An exposed isoleucine, flanked in sequence by two lysines, lies on a strand of the target, an AP2 domain-containing protein from Fodinibius. The design work described here began from a 65-residue minibinder modelled against this surface. All structures and effects on binding were computed rather than measured.

Target sequence: MKNITKVDDENLRGYWVRIQRDHRKVSKRFRRRNYDSWEEAKQAAIEFRDEWLADWKQTARNPDEKIQYKNSVTGELGIHRTTNNGRVSLGISYKDKEGNQKIKTFHVGKPDSEGYEEKYEKVMEKAKKFRDEVNIKRFGVRWVNYKKRKAKQRANEEE

Starting binder: QSLQELRLKFAGMANNFFYDRMGEDADIEVKGNRLYLYLKDDDGNPEYYYIFEIDDKYEYLRRIA

Co-folded model of the target and the binder:
């Protein structure tokens, strides 16, 4: 399995992704204990490898590139929640018109802080505005049509 | 965790640092394992403030500038 080694010893059970390309490298483990099965750990490693290699190979923006967003735990296309040291942030990964990889992250705060839910909602509205702005700049009307298709698809799956 | 999810987690970590110092959320340009934190000036040009680097195991973030 390319760039992936299964490790099954006392302290290191899982899959290990190791890649070196030019001056970039990655060494990431997918421990068996963090997954429900060996198969799920394997799939996580494969997906990470494939994403890393695709990111490495990307050199120029194709103007006809298809819009692709995975489902998010926030329920909002392209808006991701992260937590660091108990602090929540909302993040958007995108490419600008020149094809440069960018991230915008909006600080929310600690969930146990007073007024957190109201602040979360306000920050989410900022994140939604930013997400739409960057996708309209890159894809134009195709973004509007894409959101419509994903909303329809989501509604059909709930029936 | 996917590469995007890890990158977003580290970006959130870098932005906590930035937000505490600057009082606003950074724009971030990603170049390989490096995160370039900036704000846009009055002309819309990036003004860079910090550079962070994600290690090759995707476990640690450090400031390198």
């Amino acid at each position: 399995m390319k760039n992936i080694t299964k490790v099954d010893d006392e302290n290191l059970r899982g899959y290990w992704v190791r890649i070196q390309r030019d001056h970039r490298k990655v060494s990431k483990r997918f421990r068996r204990r963090n997954y429900d099965s060996w198969e799920e750990a394997k799939q996580a490693a494969i997906e990470f490898r494939d994403e890393w290699l695709a990111d490495w190979k990307q050199t120029a923006r194709n103007p006809d590139e298809k819009i692709q967003y995975k489902n998010s735990v926030t329920g909002e296309l392209g808006i991701h929640r992260t937590t660091n040291n108990g602090r929540v942030s909302l993040g958007i990964s995108y490419k600008d018109k020149e094809g440069n990889q960018k991230i915008k992250t909006f600080h929310v705060g600690k969930p146990d802080s007073e007024g957190y839910e109201e602040k979360y909602e306000k920050v989410m509205e900022k994140a939604k505005k930013f997400r739409d702005e960057v996708n309209i700049k890159r894809f134009g009307v195709r973004w509007v049509n894409y959101k419509k298709r994903k909303a329809k698809q989501r509604a059909n799956e709930e029936e | 965790q996917s590469l995007q999810e890890l990158r977003l987690k580290f970006a959130g970590m870098a932005n906590n640092f930035f937000y505490d110092r600057m009082g606003e959320d950074a724009d971030i340009e990603v170049k390989g394992n490096r995160l370039y934190l900036y704000l846009k000036d009055d002309d819309g040009n990036p003004e860079y403030y910090y550079i962070f680097e994600i290690d090759d195991k995707y476990e640690y973030l450090r400031r390198i500038a």

In the starting model, the binder's first helix lay across the target's sheet, while its first strand paired with the target strand bearing that isoleucine, Ile103. Each candidate was made from the baseline, the best design so far, and compared with it.

The first candidate was A11K/K57L. Binder Ala11, in the helix, had rested on target Ile103, and the loop residue Lys57 on target Ser27. Predicted binding was greatly reduced, with no reliable placement of the binder. A long, charged lysine may fit poorly against isoleucine, although the loop mutation could also have contributed.

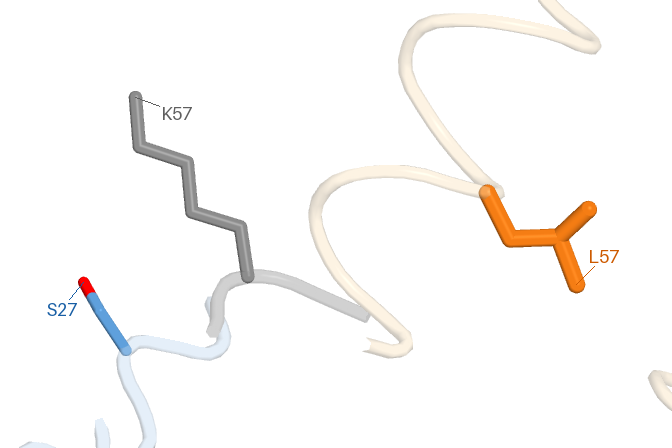
K57L near target Ser27, with the candidate laid onto the baseline pose; in close-ups, old side chains are gray, new ones orange and target residues blue. These views use one predicted model apiece and draw its polar contacts as dashes; the text counts only contacts that most of the models share.

Q4A/L8W altered two helix residues. Gln4 had hydrogen-bonded to target Glu51 and His80 and touched Ser93, while Leu8 had packed against His80, Gly91 and Ile103. The candidate scored far below the baseline. Ala4 made no lasting contact, Trp8 lay on His80, Gly91, Ile92 and Ser93 but missed Ile103, and binder Leu3 left target Phe48 and Glu51. Either the lost polar contacts or the bulky ring could have been responsible.

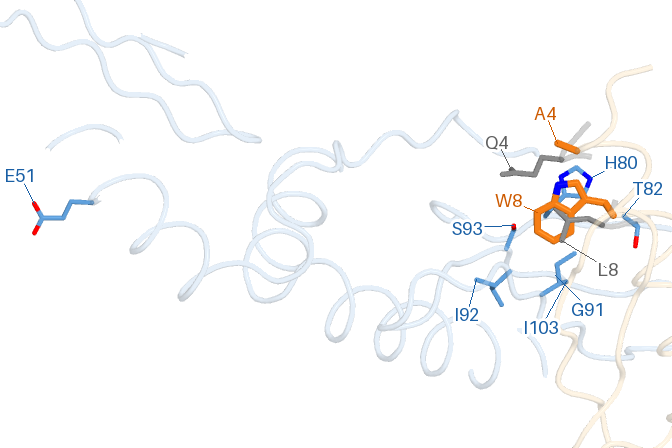
Q4A/L8W with target Glu51, His80, Gly91, Ile92, Ser93 and Ile103.

In G12S/Y58G, the helix glycine had only grazed target Thr82, Asn84, Ser89 and Thr105, and the loop tyrosine had leaned on target Val26 and Phe48. Predicted binding was essentially unchanged. Ser12 hydrogen-bonded to Asn84 and Ser89, while the contacts of position 58 disappeared, as did those of Leu3 with Phe48 and Glu51. Gains and losses may have cancelled, or neither mattered much.

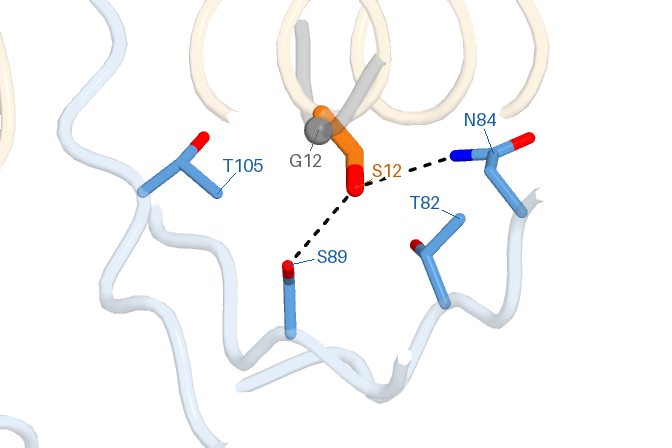
G12S with target Thr82, Asn84, Ser89 and Thr105.

N15Y/D20Q replaced Asn15, which touched target Thr105 and hydrogen-bonded to its backbone, and Asp20, which formed a salt bridge with target Arg87. The calculation strongly disfavored the pair and gave no dependable pose. Tyrosine cannot easily mimic a short amide and glutamine has no charge, so both polar anchors may have been weakened.

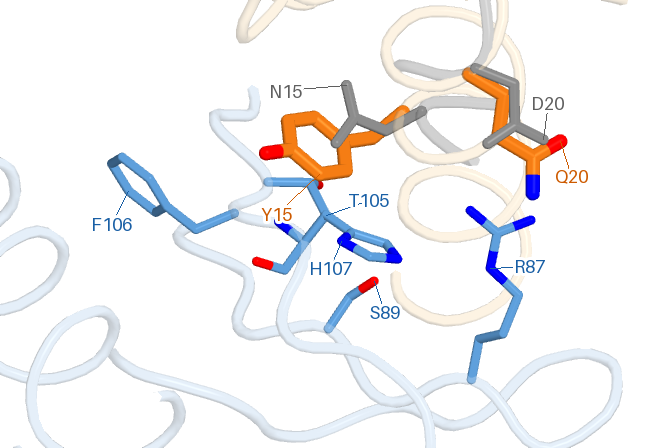
N15Y/D20Q laid onto the baseline pose, near target Arg87, Thr105 and His107.

G12A/D27N added a methyl group at the lightly contacting Gly12 and neutralized Asp27, the strand residue salt-bridged to target Lys104. The modelled interface improved, and this became the baseline. Ala12 still only brushed the same neighbors, Asn27 held Lys104 through a hydrogen bond, and Leu3 again left Phe48 and Glu51. The contacts offer little explanation, but alanine generally stabilizes a helix better than glycine does.

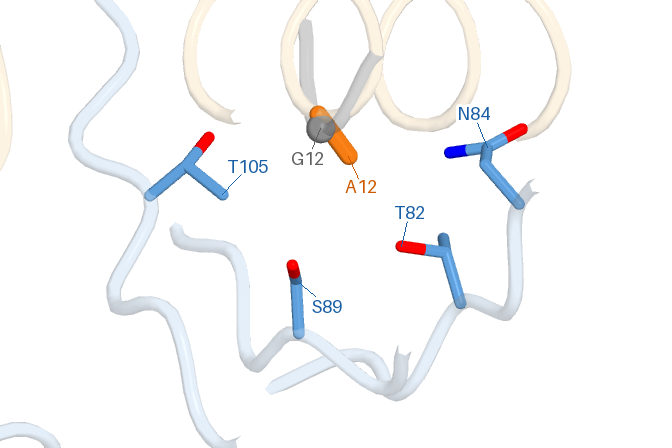
G12A with target Thr82, Asn84, Ser89 and Thr105.

Q4T/A12Y/Y19A changed Gln4, which now touched only target Ser93, along with Ala12 and Tyr19, which lay against target His107. This candidate was predicted to bind much worse and could not be placed with confidence. Tyrosine may have been too large at position 12, and alanine too small to replace the ring at position 19.

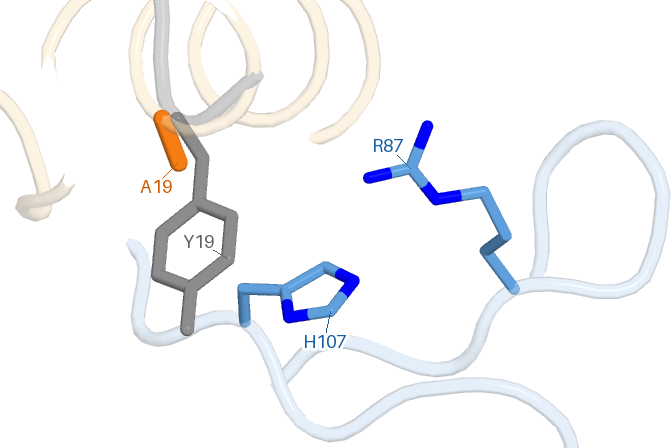
Y19A laid onto the baseline pose, near target Arg87 and His107.

N16D/L39E introduced two acids, one at helix residue Asn16, which lay against target Arg87, and one at Leu39, which had no stable target contact. The result scored level with the baseline and was not kept. Asp16 added a salt bridge to Arg87, and Glu39 stayed clear of the target. An exposed ion pair may be worth little, or Glu39 may have offset it.

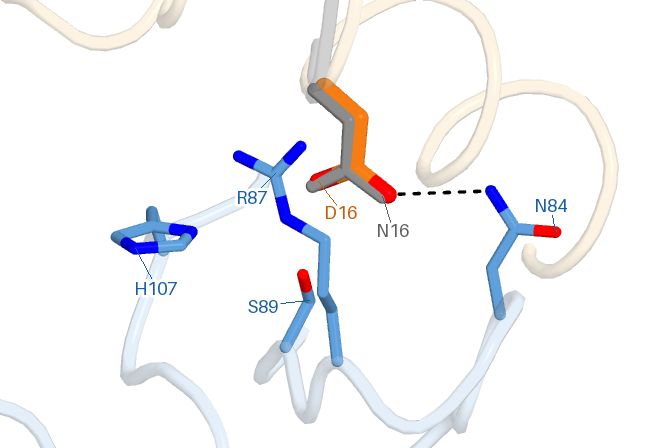
N16D with target Asn84, Arg87, Ser89 and His107.

N15T/V30R changed Asn15, the partner of target Thr105, and Val30, which paired its backbone with target Gln101 and packed against Gln101 and Ile103. Predicted binding fell sharply, leaving the pose uncertain. Threonine may not reach the backbone that asparagine bonded to, and arginine would bring positive charge to a lysine-rich strand.

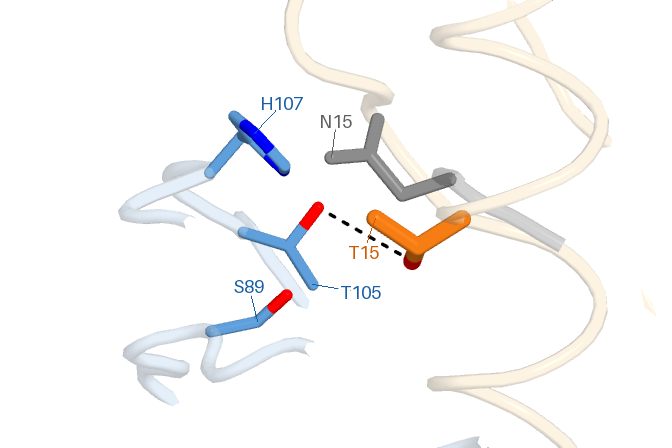
N15T with target Ser89, Thr105 and His107.

Q4N/N16D/E29L combined mutations at Gln4, Asn16 and Glu29, which touched target Ser93, Arg87 and Lys102, respectively. It was favored by the calculation and became the baseline. Asn4 hydrogen-bonded to Ser93, Asp16 formed its salt bridge with Arg87, and Leu29 packed on Lys102, presumably along the lysine's hydrocarbon stem. Binder Lys9 and Ala12 also settled onto target Thr82. Since N16D had brought no gain alongside L39E, the other mutations may have mattered, but none was isolated.

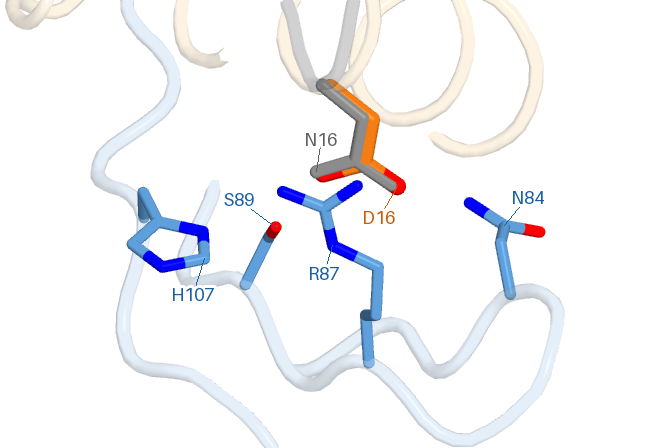
N16D with target Arg87 and nearby Asn84, Ser89 and His107.

A11Y/A12D replaced the adjacent alanines resting on target Ile103 and Thr82. The candidate scored far below the baseline, without a trustworthy pose. The helix runs close to the sheet here, probably leaving little room for a ring or for the water that a carboxylate needs.

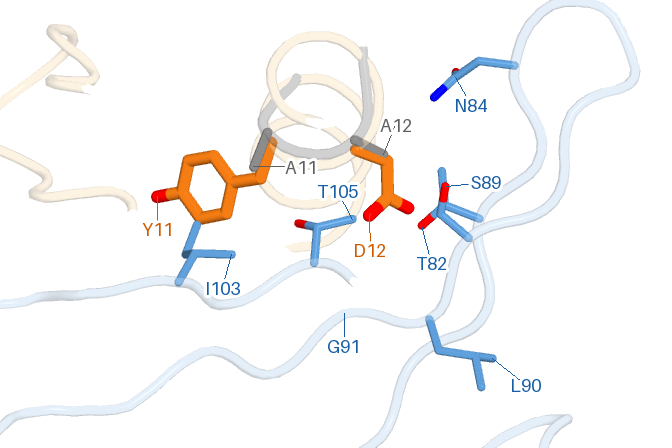
A11Y/A12D laid onto the baseline pose, near target Thr82, Asn84, Ser89, Ile103 and Thr105.

A12H/D16Q/Y38Q altered Ala12 on target Thr82, Asp16 at target Arg87, and Tyr38, which hydrogen-bonded to target Lys102. The modelled interface deteriorated markedly. His12 nevertheless hydrogen-bonded to Ser89 and the backbones of Asn84 and Arg87, Gln16 bonded to Asn84, and Gln38 kept the bond to Lys102. The binder shifted, gaining bonds to Thr105 but losing the Asp16 salt bridge and the contacts of Asn4 and Leu8 with Ser93 and of Lys9 with Thr82. The new hydrogen bonds apparently could not compensate for a displaced helix.

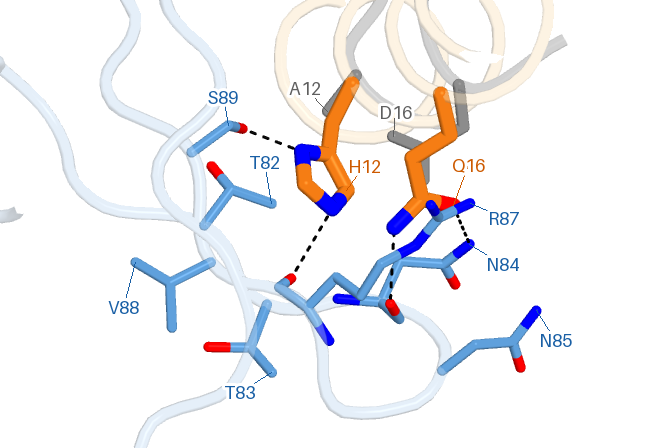
A12H/D16Q near target Thr82, Asn84, Arg87 and Ser89, with the baseline binder laid onto the candidate's pose.

K9E/A11L reversed the charge of Lys9, which touched target Thr82 and bonded through its backbone to Asn84, and enlarged Ala11 against Ile103. Predicted binding was greatly reduced, and no convincing pose emerged. Leucine suits isoleucine chemically, so size may be the obstacle at position 11, though the charge reversal clouds that inference.

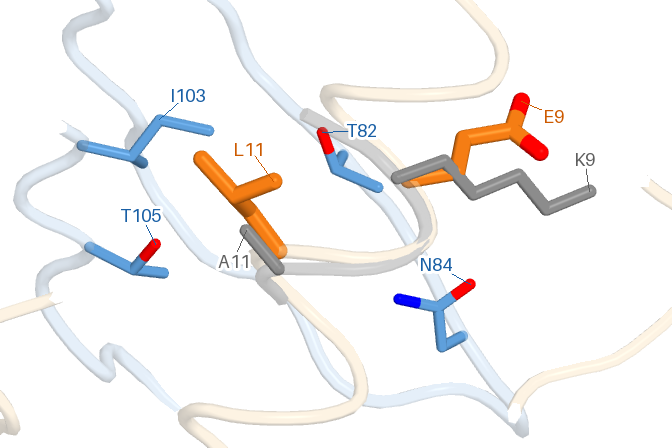
K9E/A11L laid onto the baseline pose, near target Thr82, Asn84, Ile103 and Thr105.

D16E/Y19W/L29F enlarged the binder residues facing target Arg87, His107 and Lys102 while broadly preserving their chemistry. The calculation strongly disfavored it and could not settle the binder's position. With no dependable contacts to inspect, crowding at one or more of these sites is only a guess.

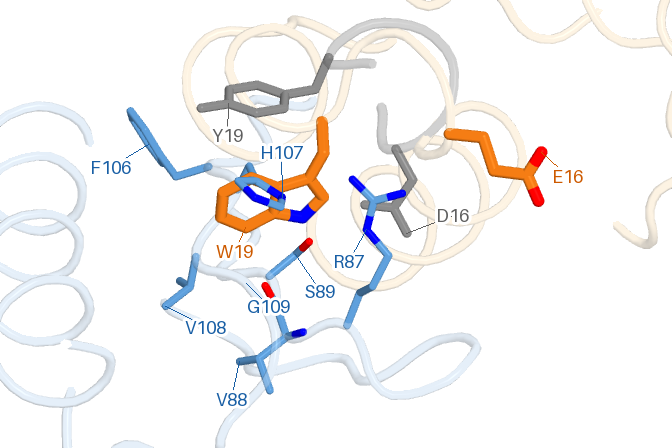
D16E and Y19W laid onto the baseline pose, near target Arg87, Phe106 and His107.

A12K/L29E put charges in place of Ala12, on target Thr82, and Leu29, on target Lys102. It was predicted to bind far worse, and it adopted a different pose. Lys12 had no consistent partner, and Glu29 merely grazed target Lys148. Glutamate had occupied position 29 in earlier baselines with the original pose, making the long lysine the likelier cause.

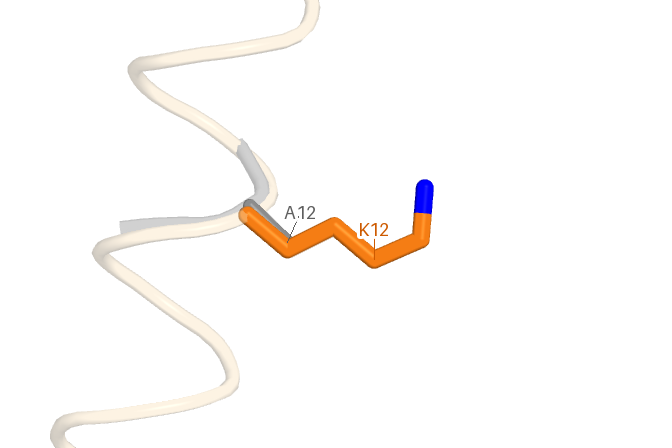
A12K with the baseline binder laid onto the candidate's pose, and no target residue close enough to be drawn.

M22F/E53R changed Met22 in the first helix and Glu53 in the third strand, neither of which regularly touched the target. Predicted binding improved, and the candidate became the baseline. The new residues also stayed off the target, and Lys9 and Ala12 lost their packing on Thr82. The contacts do not explain the gain, which might reflect a steadier binder fold.

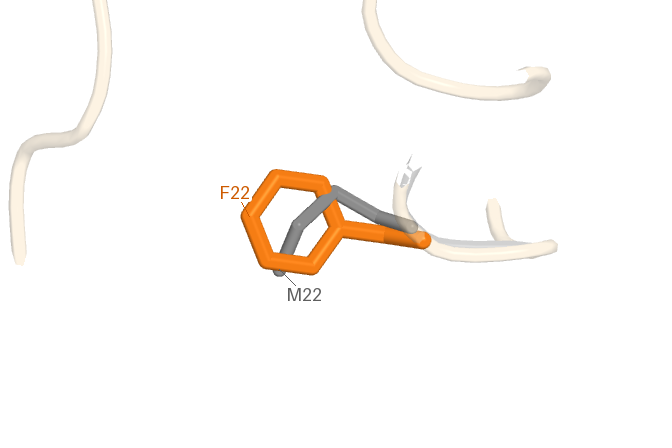
M22F, with no target residue close enough to be drawn.

N27Y/V30S replaced Asn27, hydrogen-bonded to target Lys104, and Val30, which lay against Gln101 and Ile103. The modelled interface deteriorated badly. Tyr27 lost the Lys104 bond and only skimmed Ile103, while Ser30 kept its pairing with Gln101 but no longer covered Ile103. The bonds from binder Asn15 to Thr105 and from Ala26 to Lys104 also vanished, suggesting that these strand side chains help seat their neighbors.

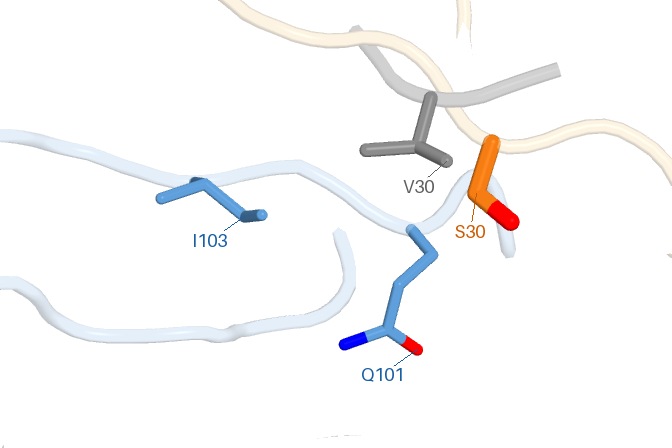
V30S with target Gln101 and Ile103.

The best design overall carried Q4N/G12A/N16D/M22F/D27N/E29L/E53R. It was predicted to bind far better than the starting binder, with a confidently modelled interface.

Final binder: QSLNELRLKFAAMANDFFYDRFGEDANILVKGNRLYLYLKDDDGNPEYYYIFRIDDKYEYLRRIA

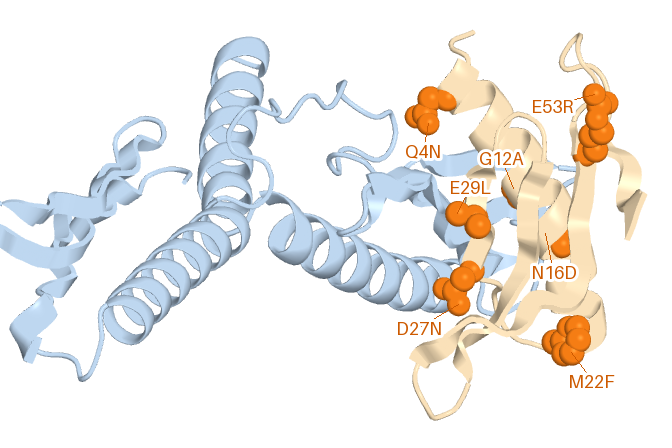
The final complex, with the target pale blue, the binder pale orange and side chains that differ from the start as orange spheres.

For this target, the predictions favored a binder that paired a strand with Gln101 and Ile103 and surrounded Ile103 with modest hydrophobic side chains: binder Leu8, Ala11, Ile28 and Val30. The helix face did best with alanine at positions 11 and 12. Serine appeared tolerable at 12, but every candidate with anything larger at either position scored far lower.

Around that core, the favored design placed short amides at binder positions 4, 15 and 27, hydrogen-bonding to target Ser93, the Thr105 backbone and Lys104. Asp16 and Asp20 met target Arg87, Tyr19 lay on His107, and Leu29 and Tyr38 engaged Lys102, while the loop at Asp25 and Ala26 held the stretch from Lys104 to His107. The early contacts with target Phe48 and Glu51 appeared dispensable.

Because mutations always came in groups, these preferences remain inferences. The calculations argued against bulk or charge where the helix meets the sheet, against polar replacements for Val30, and against gaining hydrogen bonds at the cost of shifting the binder.